Designing a minibinder for a CP4-like integrase

The target is a CP4-like integrase from Enterobacteriaceae, possibly a single domain of it. The site is a set of strands and adjoining loops, where charged side chains lie beside aromatic and other nonpolar ones.

Target sequence: MKLNARQVDTAKPREKAYQLADGAGLYLEVVPSGSRYWRMKYRFNGKEKRMAFGVYPAVSLAQARALRNKAKKKLAEGIDPSFAKK

Starting binder, 94 residues: QLLKKKEISEDDIFNEAFLQMQAYGLKKGVKNIKKMKAIYELFVKYFKKFLKNNGFKITDKMNSDKEMEELFKEFKKSKEFKELEKKAEKVLSQ

Folding the sequences together gives this model.
């Protein structure tokens, strides 16, 4: 289930945070304050992890998808794409 | 209310600090990368201070988005966050 640019741009805050999935682990989190965060759910070494890509609209849907693709490439290479890893 | 187990990963800390720095920069209209980096470091520093002062242990446990949102709501009410805000305003005024 893929997002489109209109869904992202018109997402309105609710009383509780909610998520809109783009697929392959990428989702937009909409928090009550109105901030919209790009995140990716993934697994690494048997553990479920999440990483942040940034805040919409500074990071567009197209940019978030490119970041997801980059992260999935690192996962395929056995590298944890999390920015907390060094 | 804080998390029941008071456990948090470094990934949780850095992910949240990164998002909060970007949200802060967007709200304040900051585009200077050196200022954004300084603000990120303030979020990391004062969030870690808040966690330590509230008895959190750093582990490999990743918290859910909901848990992190609730935790950060409590951080925003803390004295550590008020100190962060004063320091961040200094960064913006330079």
């Amino acid at each position: 289930m893929k997002l489109n640019a209109r869904q992202v741009d018109t997402a309105k805050p609710r009383e509780k945070a909610y998520q809109l999935a783009d697929g392959a682990g990428l989702y937009l989190e909409v928090v009550p304050s109105g901030s919209r965060y790009w995140r990716m759910k993934y697994r690494f070494n048997g553990k479920e992890k999440r990483m942040a890509f940034g805040v919409y609209p500074a990071v567009s849907l197209a940019q978030a998808r490119a970041l997801r693709n980059k992260a999935k490439k690192k996962l395929a290479e056995g590298i944890d794409p999390s920015f907390a890893k060094k | 209310q804080l998390l029941k187990k008071k456990e948090i990963s470094e990934d949780d800390i850095f992910n949240e600090a990164f998002l909060q720095m970007q949200a802060y920069g967007l709200k304040k209209g900051v585009k200077n990368i050196k200022k954004m980096k300084a603000i990120y470091e303030l979020f990391v520093k004062y969030f870690k201070k808040f966690l330590k002062n509230n008895g959190f242990k750093i582990t490999d446990k990743m918290n859910s988005d909901k848990e992190m949102e609730e935790l950060f709501k409590e951080f925003k009410k803390s004295k550590e966050f008020k100190e962060l805000e004063k320091k961040a305003e200094k960064v913006l005024s330079q």

The binder meets the site with helix 1, helix 3 and the loop preceding helix 3. Each candidate edits the best design so far and is compared with it. All structures and binding effects here, however plausible, are computed rather than measured.

Candidate 1. The edit is E69→D in helix 3, where glutamate rests on target V31 near the like charge of target E29. For this binder, the edit is predicted to help binding. Aspartate remains near E29 but forms a salt bridge with target R39, so the shorter side chain probably places its charge better. The edit is kept.

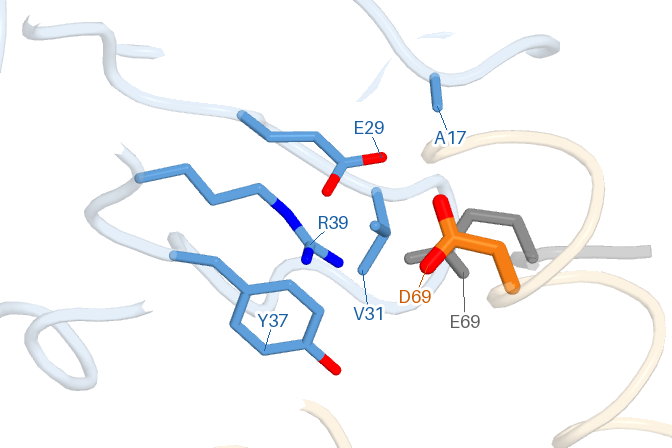
E69→D near target E29, V31 and R39, with the old side chain gray, the new one orange and target residues blue. Only one of the repeated predictions is pictured each time, with dashes for its possible hydrogen bonds; a bond that most other predictions lack is treated as absent in the text.

Candidate 2. The edits are F18→I/Q22→S in helix 1. F18 lies against target F53 and G54, while Q22 touches target V55 and hydrogen-bonds to its backbone. With both adopted, the modelled binder holds the target more tightly. I18 contacts target F53 and F83, and S22 retains the hydrogen bond while adding target G54. Binder A23 and L26 now reach target V55 and P57, although binder E16 loses its salt bridge to target R39. Smaller side chains may let the helix settle closer, but neither edit can be credited alone. Both are kept.

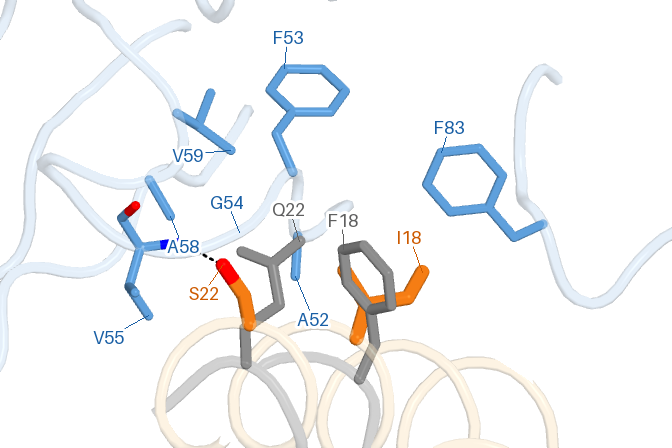
F18→I/Q22→S beside target F53, G54, V55 and F83.

Candidate 3. The edits are F14→M/S22→G in helix 1. F14 touches target A84, and S22 sits on target G54 and V55, hydrogen-bonding to the latter's backbone. The variant is predicted to be about as good a binder as the best design so far. M14 has no steady partner, G22 only grazes V55, and binder I18 loses target F53 and F83, while binder L26 gains V55. The contacts do not explain why these losses cost so little. Neither edit is kept.

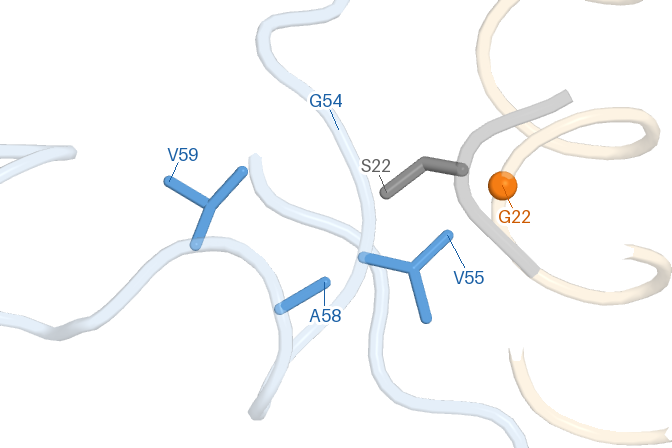
S22→G beside target G54 and V55.

Candidate 4. The edit is M62→E in the loop, where methionine lies along target K49 and R50. One would expect this variant to bind about as tightly as the best design so far. Glutamate merely brushes target K47, E48 and K49, and binder D60 gains a backbone hydrogen bond to K47, which may offset the lost packing. M62 stays.

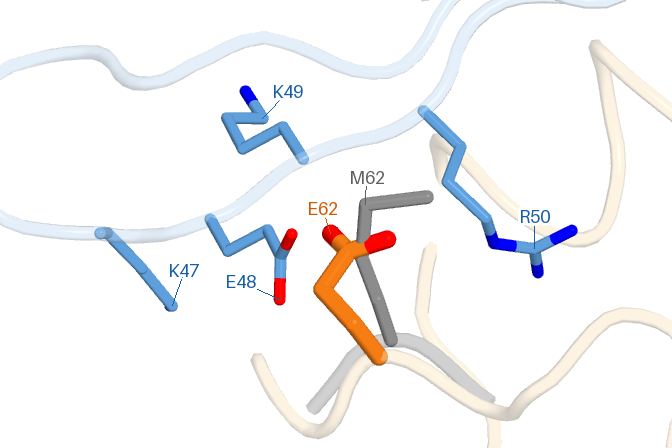
M62→E beside target K47, E48, K49 and R50.

Candidate 5. The edit is L26→I in helix 1, where leucine covers target P57 and A58. In this variant, the computed interaction is weakened. Isoleucine touches target V55 and A58 but misses P57, and binder A23 loses V55. Branching nearer the backbone seems to fit this loop less well. L26 stays.

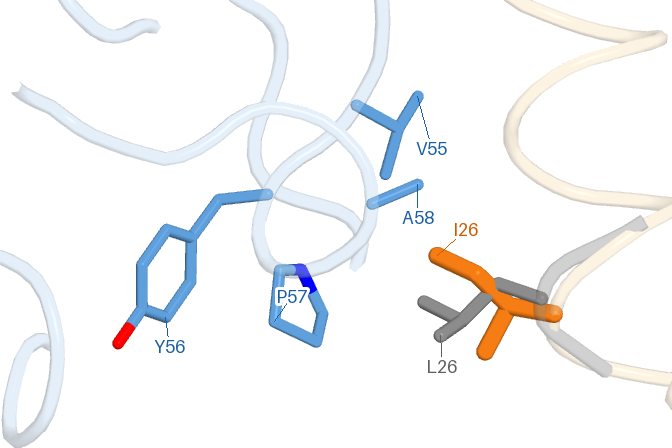
L26→I beside target V55, P57 and A58.

Candidate 6. The edit is D65→E in helix 3. Aspartate hydrogen-bonds to target Y27 and forms salt bridges with target R39 and R50, close to target E29. The edit is predicted to hinder binding. Glutamate holds Y27 and R50 but loses the bridge to R39, suggesting that it is too long to engage both arginines. D65 stays.

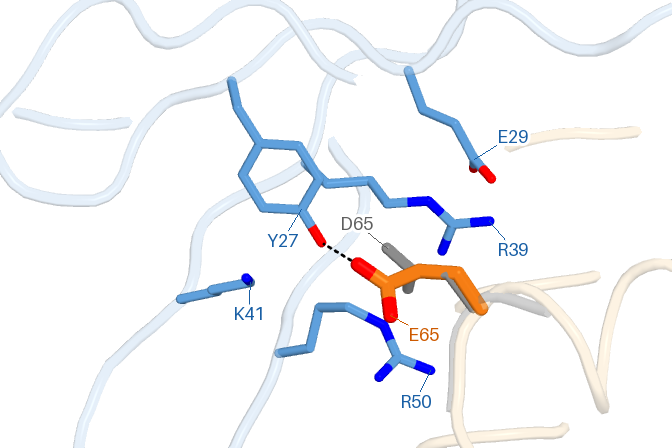
D65→E among target Y27, E29, R39 and R50.

Candidate 7. The edit is E10→Y in helix 1, where glutamate only skims target A84. With tyrosine in place, the binder is expected to bind much as before. Y10 finds no steady partner, and binder D11, F14 and I18 lose contacts with target S82, A84 and F83, respectively. This edge of the interface appears forgiving. E10 stays.

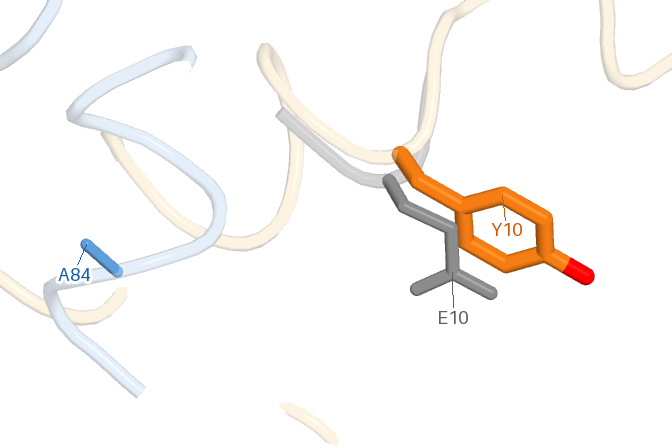
E10→Y near target A84.

Candidate 8. The edits are N15→F/D65→W. N15, in helix 1, rests on target M51 and A52 and hydrogen-bonds to the backbone of target R50 and A52, while D65 engages target Y27, R39 and R50. The variant is predicted to be a far worse binder than the best design so far. No reliable bound arrangement emerges. Bulky aromatics probably crowd these polar sites and cannot reproduce their bonds, though each edit's share is unknown. Both are dropped.

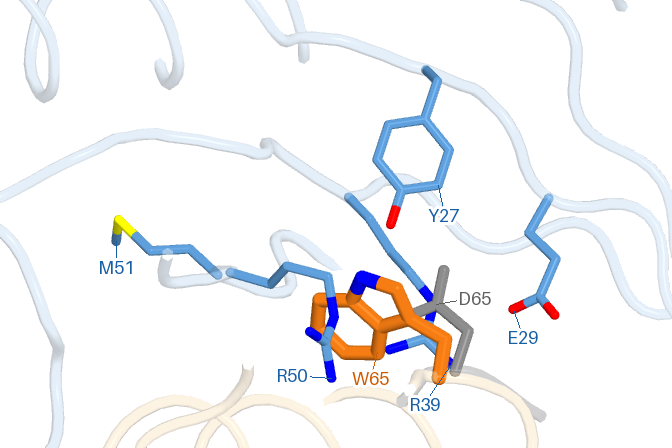
D65→W overlaid on the earlier design's pose, among target Y27, E29, R39 and R50.

Candidate 9. The edit is D11→A in helix 1, where aspartate forms a salt bridge with target K49 and a hydrogen bond with target S82. One would expect this variant to bind more weakly. Alanine has no steady contact, and binder F14 and I18 also lose packing. Since candidate 7 tolerates losing the S82 bond, the missing salt bridge is the likelier cause. D11 stays.

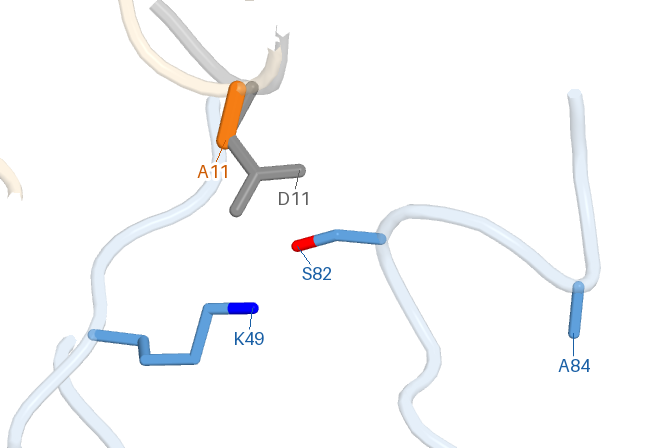
D11→A near target K49, S82 and A84.

Candidate 10. The edits are E10→R/L19→A in helix 1. E10 lies at the fringe by target A84, whereas L19 nestles against target Y37, A52 and G54. In this variant, the predicted interaction is greatly weakened. Its placement on the target is uncertain. Alanine would leave a nonpolar gap, a plausible cause, but the charge reversal at position 10 may also contribute. Both edits are dropped.

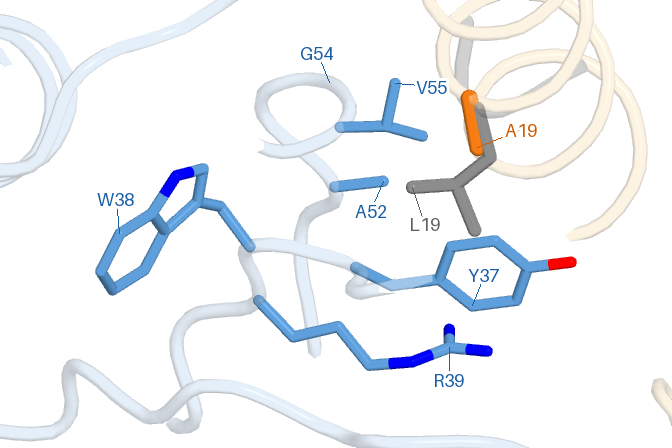
L19→A overlaid on the earlier design's pose, near target Y37, A52 and G54.

Candidate 11. The edits are I18→V/D69→S. I18 contacts target F53 and F83, and D69 pairs with target R39. For this binder, the combination is predicted to hinder binding severely. Valine retains both phenylalanines and adds target A52, while serine has no steady contact. The lost salt bridge is the more visible suspect, although the two edits are not tested separately. Neither is kept.

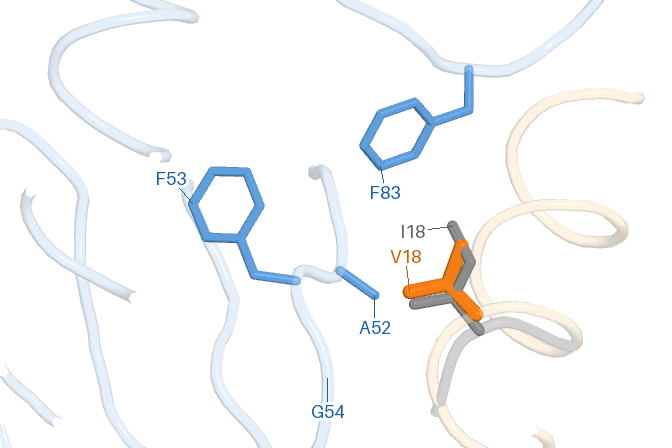
I18→V beside target A52, F53 and F83.

Candidate 12. The edit is S22→A, at the serine that touches target G54 and V55 and hydrogen-bonds to the V55 backbone. With alanine in place, the modelled binder holds the target far more loosely. A22 still touches V55 but loses G54 and the hydrogen bond, and binder D11, F14 and I18 each shed a contact. Glycine also lacks that bond yet is tolerated in candidate 3, so perhaps a side chain here must offset its bulk by bonding to the backbone. S22 stays.

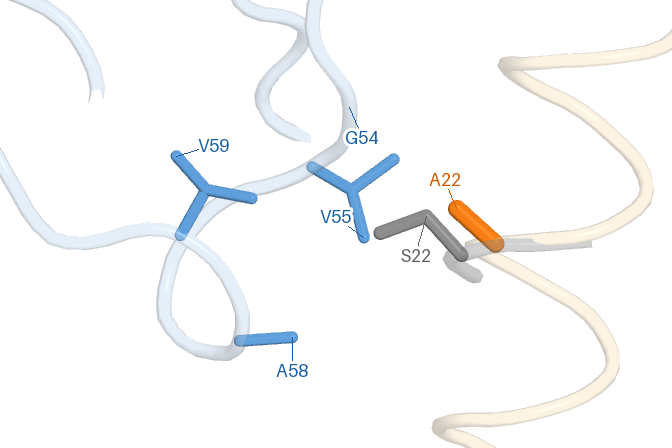
S22→A beside target G54 and V55.

Candidate 13. The edit is S64→N in the loop, where serine has only glancing contact with target R50. The variant is predicted to be about as good a binder as the best design so far. Asparagine touches R50 just as lightly, so the position probably contributes little. S64 stays.

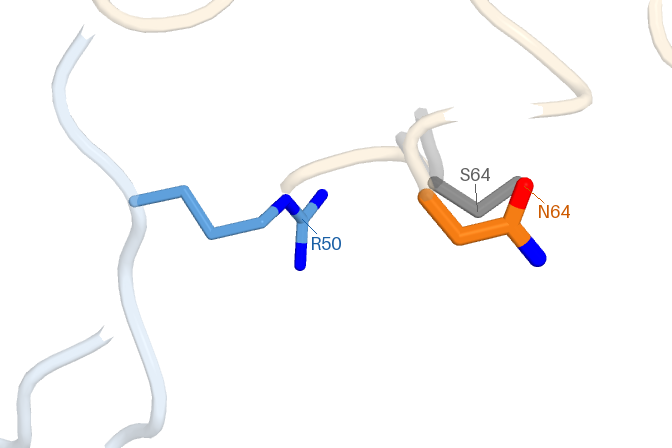
S64→N near target R50.

Candidate 14. The edits are D11→N/L19→F in helix 1. D11 bonds to target K49 and S82, and L19 fits against target Y37, A52 and G54. One would expect this variant to bind far more weakly. The model gives no dependable complex. Asparagine lacks the charge for a salt bridge and phenylalanine may overfill leucine's space, so either or both could be responsible. Both are dropped.

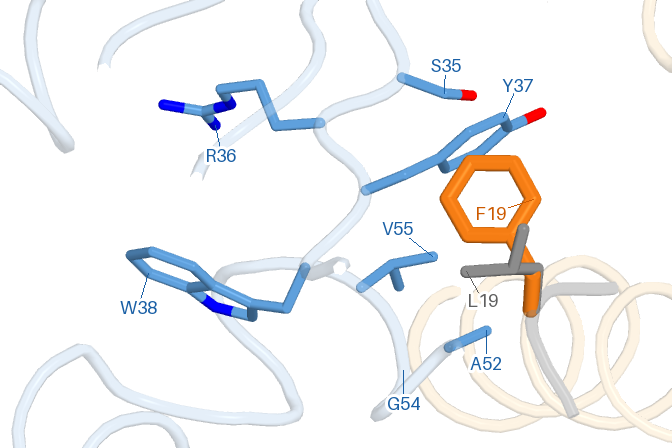
L19→F overlaid on the earlier design's pose, near target Y37, A52 and G54.

Candidate 15. The edit is Y40→F in helix 2, where tyrosine has no steady contact with the target. In this variant, the computed interaction is strengthened. Phenylalanine has no such contact either, but binder F14 gains target F83, and binder D11 comes near the like charge of target D80. Removing the hydroxyl may adjust the binder's internal packing, though the contacts do not establish this. The edit is kept.

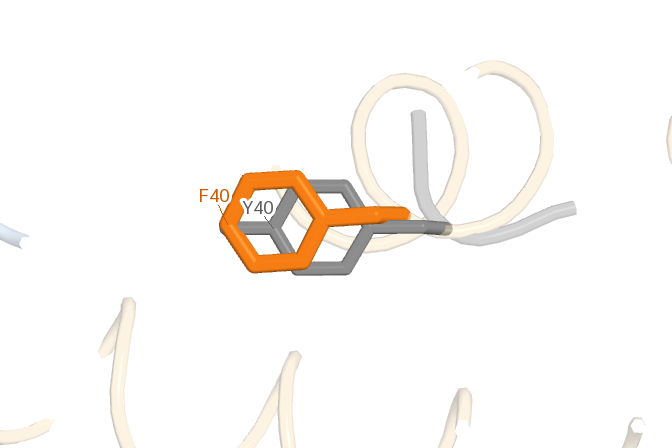
Y40→F, with no target residue close enough to be drawn.

Candidate 16. The edits are F14→L/D65→E. F14 rests on target F83 and A84, and D65 bonds to target Y27, R39 and R50. Together, the edits are predicted to hinder binding. Leucine preserves both contacts. Glutamate holds Y27 and R39 and adds a hydrogen bond to target Q19, but loses the R50 salt bridge. As in candidate 6, it bridges only one arginine, which may explain the result, though F14→L could contribute. Neither edit is kept.

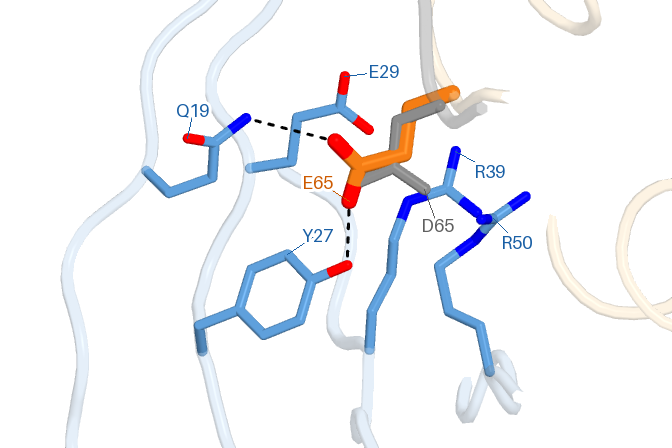
D65→E among target Q19, Y27, R39 and R50.

The best design overall is candidate 15, carrying F18→I/Q22→S/Y40→F/E69→D. Its interface is modelled with confidence, and it is predicted to bind far better than the starting design.

Final sequence: QLLKKKEISEDDIFNEAILQMSAYGLKKGVKNIKKMKAIFELFVKYFKKFLKNNGFKITDKMNSDKEMDELFKEFKKSKEFKELEKKAEKVLSQ

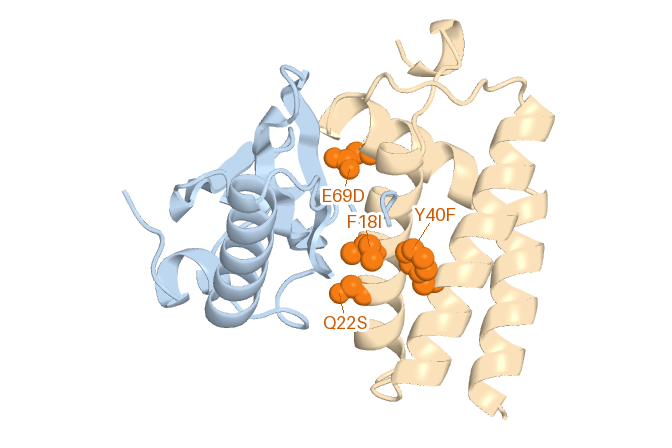
The final complex, with the target pale blue, the binder pale orange and side chains that differ from the start as orange spheres.

For this target, the predictions favor short acidic side chains facing its basic residues: binder D11 at target K49, D65 between target R39 and R50, and D69 at R39. Along helix 1 they favor a close nonpolar fit, with I18 at target F53 and F83, L19 at target Y37, A52 and G54, and L26 at target P57 and A58. Small polar N15 and S22 bond to the target backbone, and phenylalanine is preferred to tyrosine at binder position 40, away from the interface. Binder positions 10, 62 and 64 tolerate the single edits tried. The predictions argue against alanine at 11 or 22, isoleucine at 26 and glutamate at 65 or 69. On the weaker evidence of paired edits, they also discourage aromatics at 15 or 65, resizing L19 and removing the charge at 69.